Mutating a nanobody against a bacterial ribonuclease P protein

The target was the protein component of bacterial ribonuclease P: MVSLGGFNTLKLHKEFQYVYKKGKNQHTASVVLFYLPQDGIRKVGFTATKKLGNAVKRNRAKRRMRACFCEFSPDLKDGIYIFVAKIALFDTSHENFKNDFKKVLYRAKTIA

The starting nanobody, numbered sequentially along the chain, was: DVQLVESGGGLVQAGGSLRLSCAASGFSVSDYDMYWGRQAPGKGREWVSGIVSVGSITAYAKSVKGRFTISRDNAKNTLYLQMNNLKPEDTALYYCAREEGPTSDDDYWGQGTQVTVSS

The two are predicted to dock like this:
Amino acid sequence: MVSLGGFNTLKLHKEFQYVYKKGKNQHTASVVLFYLPQDGIRKVGFTATKKLGNAVKRNRAKRRMRACFCEFSPDLKDGIYIFVAKIALFDTSHENFKNDFKKVLYRAKTIA
Amino acid sequence: DVQLVESGGGLVQAGGSLRLSCAASGFSVSDYDMYWGRQAPGKGREWVSGIVSVGSITAYAKSVKGRFTISRDNAKNTLYLQMNNLKPEDTALYYCAREEGPTSDDDYWGQGTQVTVSS
Repeated sequence: MVSLGGFNTLKLHKEFQYVYKKGKNQHTASVVLFYLPQDGIRKVGFTATKKLGNAVKRNRAKRRMRACFCEFSPDLKDGIYIFVAKIALFDTSHENFKNDFKKVLYRAKTIA
Repeated sequence: DVQLVESGGGLVQAGGSLRLSCAASGFSVSDYDMYWGRQAPGKGREWVSGIVSVGSITAYAKSVKGRFTISRDNAKNTLYLQMNNLKPEDTALYYCAREEGPTSDDDYWGQGTQVTVSS
């Protein structure tokens, strides 16, 4: 089981689709959060669609999101988190991307 | 019947300004994340600037930040790109696009409007 900042990674397509459908979302220019509150569950997923580019670019976007997630994960409430990269991510500085990431977490009321 | 029609391109000298318009129909520009992209001859498509539907948050490519401004007019259902201090490397076909969603690969875009910046 791969763990990231105390969260298990999402594996199943059905889990992603369920959170997209039932979770609340928060948008910034560089990242979107889908959050589904669920006591006793700590899961995280990262999505980078084909419109972002080739596999190298998509994997780079996921790495940026994972790194940023680990900075906030100690303070997060239980639930299922899916972060979706937007194309602006590639032109967003580390500091500004981190601010966008914090903003979606704050707006979703996920900080404990 | 989603349609995006870009206009306002043309020939301009370096240092000049242009304002591009993207008239939208079949949907409200306030309901969707939207962006401008461009494609120079012999190069791939480049994302230029985006505007998020919620809160009207804007973002810019590093190459245009401080020179270009994205905006929208909900009453006219139109997206704008104000381009100042234009450079020859800004020469491209500029197009607007509507994001279908953060998890979709199937954005809608227009035919584009040509911007040519001469020295």

Every structure and binding effect here was predicted by computer, not measured.

The first mutant changed G to N at position 101 in the nanobody's CDR3, where the glycine made a backbone hydrogen bond to target K51. The modelled interface deteriorated, so the starting nanobody remained the parent sequence. The mutant could not be placed reliably on the target, perhaps because asparagine crowded the loop or altered its shape.

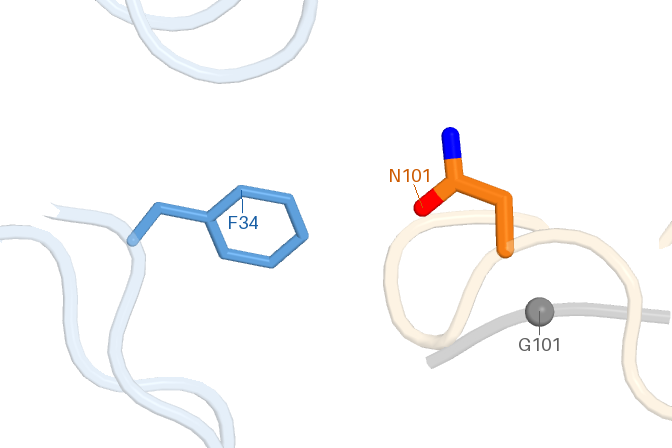
G to N at position 101 near target F34, with the old residue in gray, the new one in orange and the target in blue. Only one of the repeated predictions is pictured each time, with dashes for its possible hydrogen bonds; the text counts only contacts that most of the models share.

Next came G to D at position 55 in CDR2, where the glycine had no consistent contact with the target. This was predicted to be beneficial and became part of the parent sequence. The aspartate formed a salt bridge with R107 on a target helix. Pairing an acid with that positive charge was the likely gain, although several contacts elsewhere also shifted.

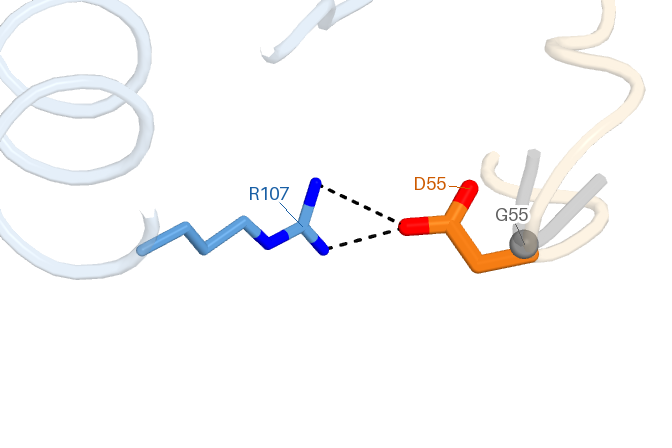
G to D at position 55, with target R107.

D to R at position 33 replaced a CDR1 aspartate that hydrogen-bonded to target H27 and formed a salt bridge with target K86. The modelled interface deteriorated sharply, and no dependable binding arrangement emerged. Arginine probably brought a long, positive side chain up against a lysine that had been paired with a short, negative one.

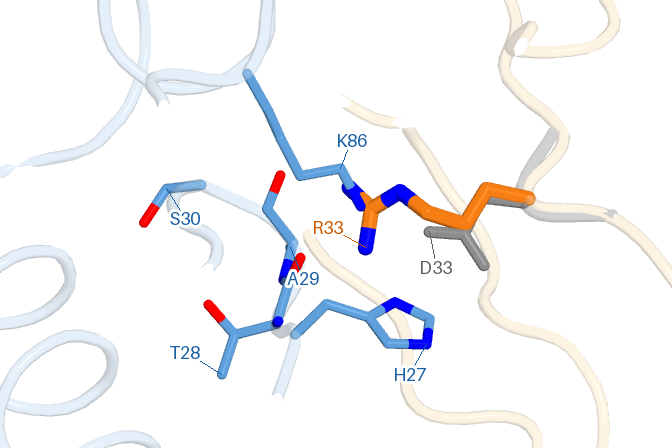
D to R at position 33, overlaid on the parent's pose, with target H27, A29 and K86.

V to L at position 52 altered a CDR2 residue that lay against the target loop residues T28 and A29. The prediction was neutral, and valine stayed. Leucine kept only the T28 contact, and the bridge from binder D55 to target R107 disappeared. The contacts did not explain why these losses cost so little.

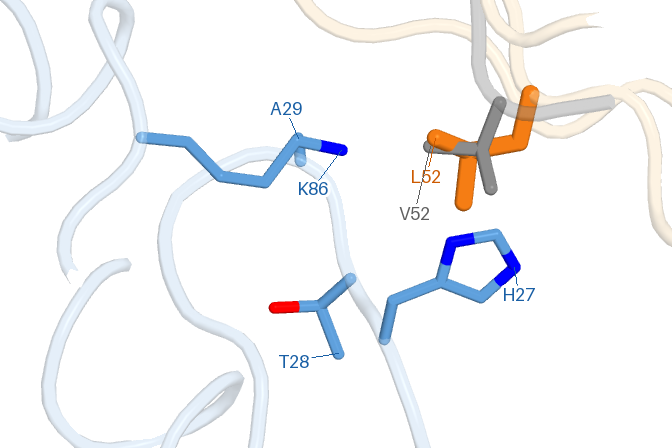
V to L at position 52, with target H27, T28, A29 and K86.

In CDR3, T to H at position 103 replaced a threonine that rested on Y20 in a target helix. This was predicted to be strongly deleterious. The model gave no trustworthy placement to inspect, but a histidine ring may have been too large for the space the threonine occupied.

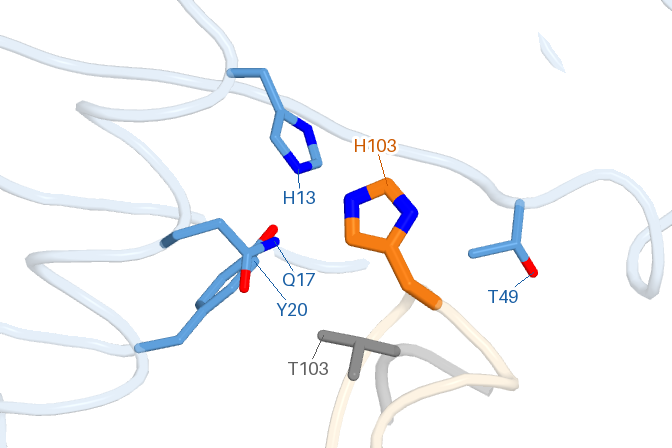
T to H at position 103, with target H13, Q17, Y20 and T49.

V to I at position 52 returned to the valine touching target T28 and A29. The modelled interface was essentially unchanged, so the parent sequence was kept. Isoleucine preserved both contacts. Together with the leucine result, this suggested that the site tolerated an extra carbon but had little use for it.

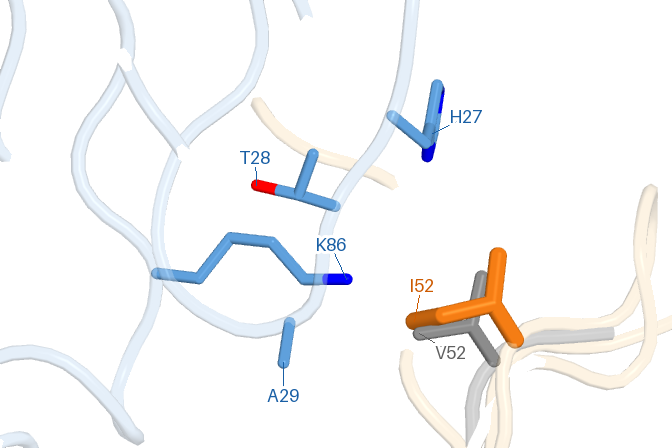
V to I at position 52, beside target H27, T28, A29 and K86.

D to E at position 107 lengthened a CDR3 acid that formed a salt bridge with target K51. The mutation was predicted to be deleterious, and the mutant's position on the target was uncertain. Because the charge was conserved, the extra reach or flexibility of glutamate was the likelier problem.

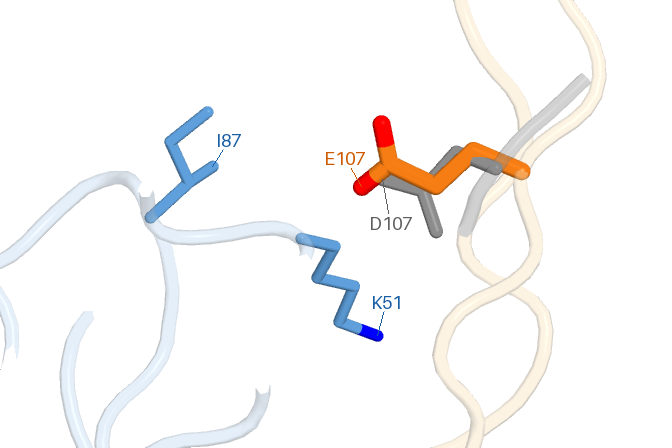
D to E at position 107, with target K51 and I87.

A double mutant combined S to G at position 56 with G to S at position 101. In the parent sequence, binder S56 in CDR2 had no lasting target contact, and G101 by now only grazed target K51. The modelled interface improved, and both mutations were carried forward. G56 had no steady partner either, while S101 made a backbone hydrogen bond to K51. Binder E99 regained a salt bridge with that lysine, framework K62 engaged target D91, and binder E46 no longer sat near the like charge of D91, though two other CDR3 hydrogen bonds were lost. The nanobody may have settled a little differently, but neither mutation could be credited alone.

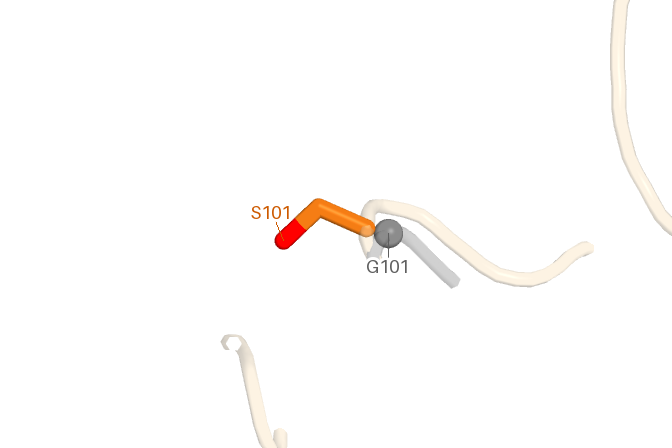
G to S at position 101, with no target residue close enough to draw.

D to I at position 107 swapped the aspartate paired with target K51 for a hydrophobic residue. It came out neutral in the prediction and was not kept. Isoleucine packed against K51, as did binder E99, and binder Y35 met target I87. The new packing, presumably involving the lysine's hydrocarbon stem, may have offset the loss of the salt bridge and of contacts with target V84 and T49.

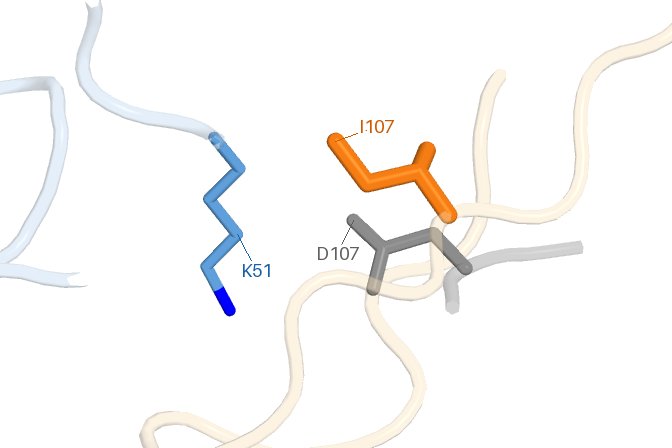
D to I at position 107, with target K51.

P to Y at position 102 changed the CDR3 proline that sat on H27, V32 and F34 of the target's strands. A large deterioration of the modelled interface followed, with no credible placement of the nanobody. Tyrosine was probably too bulky for this patch, and it also removed proline's restraint on the loop backbone.

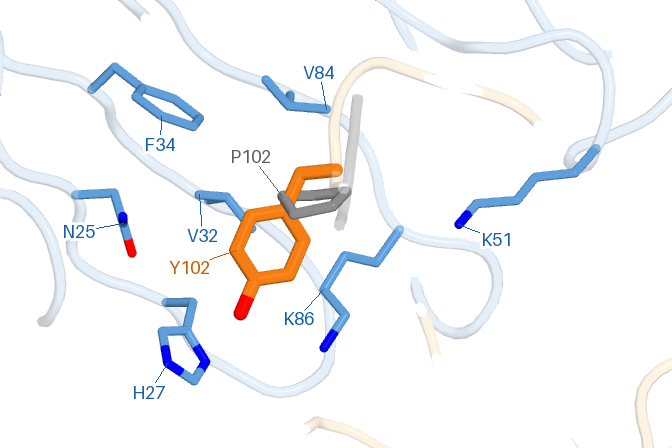
P to Y at position 102, with target residues including H27, V32 and F34.

D to H at position 33 again replaced the aspartate that engaged target H27 and K86. The effect was predicted to be deleterious. Histidine hydrogen-bonded to both residues and packed against H27, but the salt bridge was gone. Read alongside the arginine mutant, this suggested that the negative charge mattered, and that hydrogen bonds alone could not stand in for it.

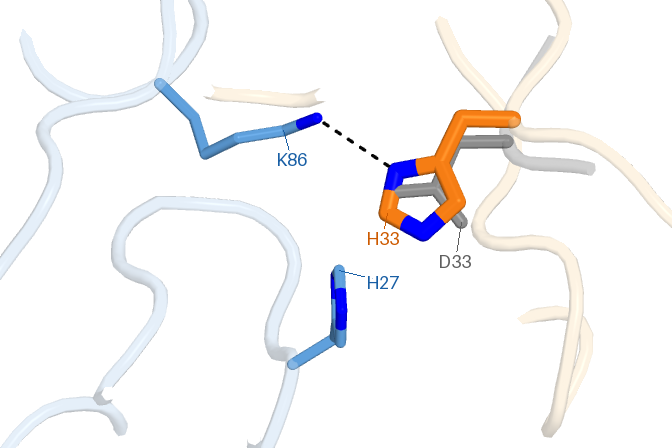
D to H at position 33, with target H27 and K86.

D to W at position 105 replaced a CDR3 aspartate that hydrogen-bonded to target T49 and to the backbone of target K50 and K51, while also leaning on K50. The modelled interface deteriorated severely, and no reliable complex was obtained. A small carboxylate is well suited to accepting hydrogen bonds from backbone amides at the start of a helix, a role that tryptophan presumably could not fill.

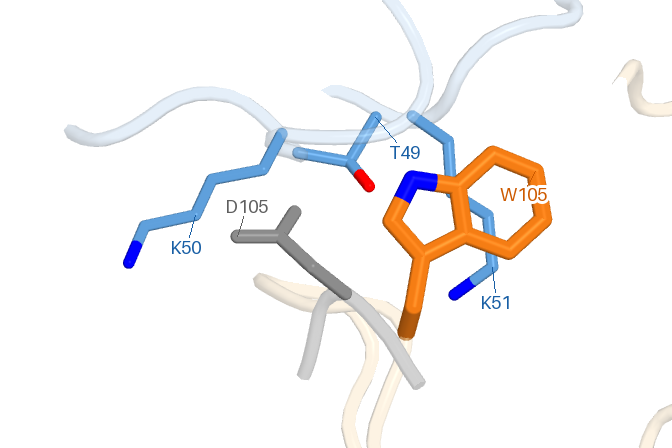
D to W at position 105, with target T49, K50 and K51.

P to A at position 102 put a smaller residue in place of the proline contacting target H27, V32 and F34. This was predicted to be deleterious. Alanine touched target V32 and V84 but no longer reached the two rings. With both a larger and a smaller residue faring worse, proline's particular shape and rigidity seemed to count.

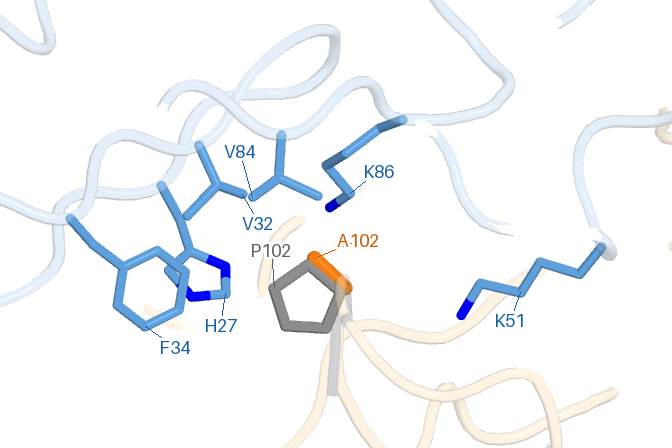
P to A at position 102, with target residues including H27, V32, F34 and V84.

D to Q at position 107 exchanged the acid bridging to target K51 for a neutral amide. The modelled interface deteriorated. Glutamine made only glancing contact with the lysine, apparently supplying neither the charge pairing of aspartate nor the packing of isoleucine. It also shared the longer side chain of glutamate.

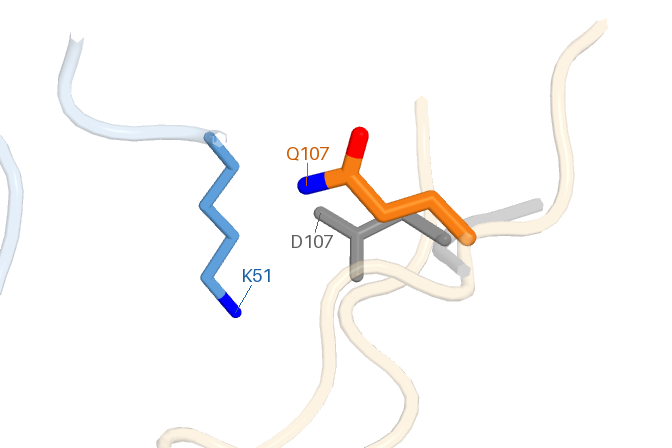
D to Q at position 107, beside target K51.

S to T at position 28 changed a CDR1 serine with no regular partner on the target. The mutation was predicted to be neutral, and serine was retained. Threonine found no partner either, so its added methyl group probably lay outside the interface.

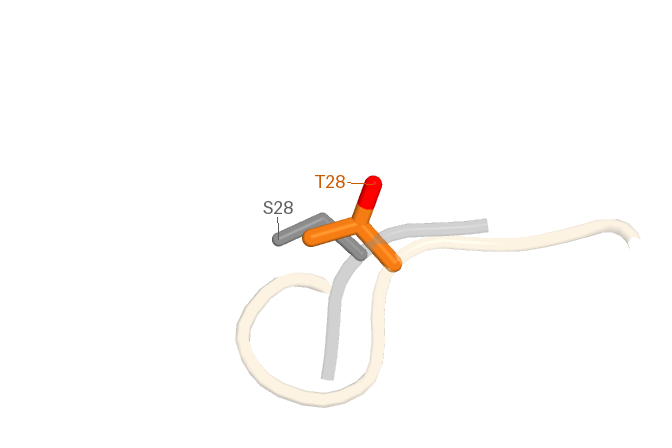
S to T at position 28, with no target residue near enough to show.

Another double mutant paired D to I at position 33 with D to E at position 55. Binder D33 had engaged target H27 and K86, and binder D55 had bridged to target R107. The combination was predicted to be highly deleterious, and the nanobody could not be positioned with confidence. The earlier mutants at position 33 made that lost charge a reasonable suspect, but the glutamate was never tested alone.

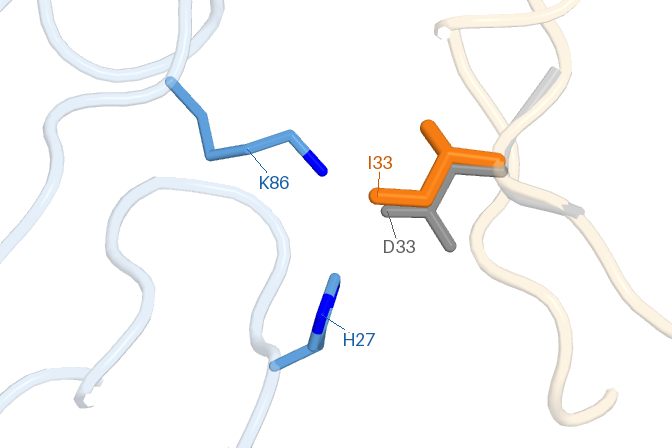
D to I at position 33, overlaid on the parent's pose, with target H27 and K86.

I to A at position 57 trimmed a CDR2 isoleucine that only brushed target A29. The modelled interface improved, and the mutation was kept. Alanine made no stable target contact, so the contacts did not account for the gain. Removing underused bulk may have helped the loop settle.

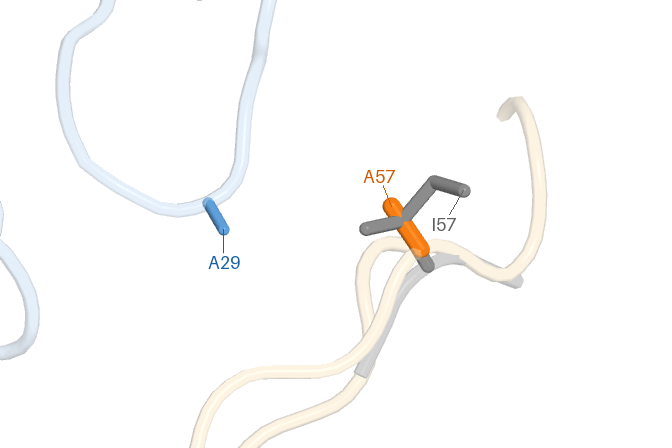
I to A at position 57, with target A29.

That mutant was the best overall, with a confidently modelled interface predicted to be far better than the starting one. It carried G to D at position 55, S to G at position 56, I to A at position 57 and G to S at position 101.

Its sequence was: DVQLVESGGGLVQAGGSLRLSCAASGFSVSDYDMYWGRQAPGKGREWVSGIVSVDGATAYAKSVKGRFTISRDNAKNTLYLQMNNLKPEDTALYYCAREESPTSDDDYWGQGTQVTVSS

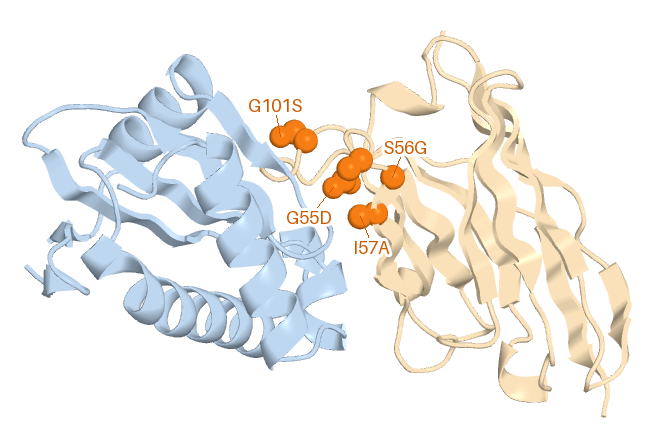
The final complex, with the target in pale blue, the nanobody in pale orange and the side chains that differ from the start as orange spheres.

Overall, the predictions favored a binder that met this target's basic residues with acids and its strand surface with compact side chains. Among the acids, binder D33 paired with target K86 and H27, binder D55 with target K103 and R107, and binder D105 with the target segment from T49 to K51. At binder position 107, facing target K51, aspartate and isoleucine did about equally well, whereas glutamate and glutamine did worse.

For packing, the models favored proline at binder position 102 against target H27, V32 and F34, and threonine at 103 against target Y20, F34 and V84. Valine, leucine or isoleucine served at binder position 52. Binder W47 lay on target I87, A88 and D91, and binder E99 bridged to target K51 and K86, though neither was varied. Small residues were preferred at binder position 57 and, as a pair, at 56 and 101. The main things the predictions argued against were giving up the negative charge at 33, introducing asparagine at 101, trimming the proline at 102, and placing bulky aromatic side chains at 102, 103 or 105.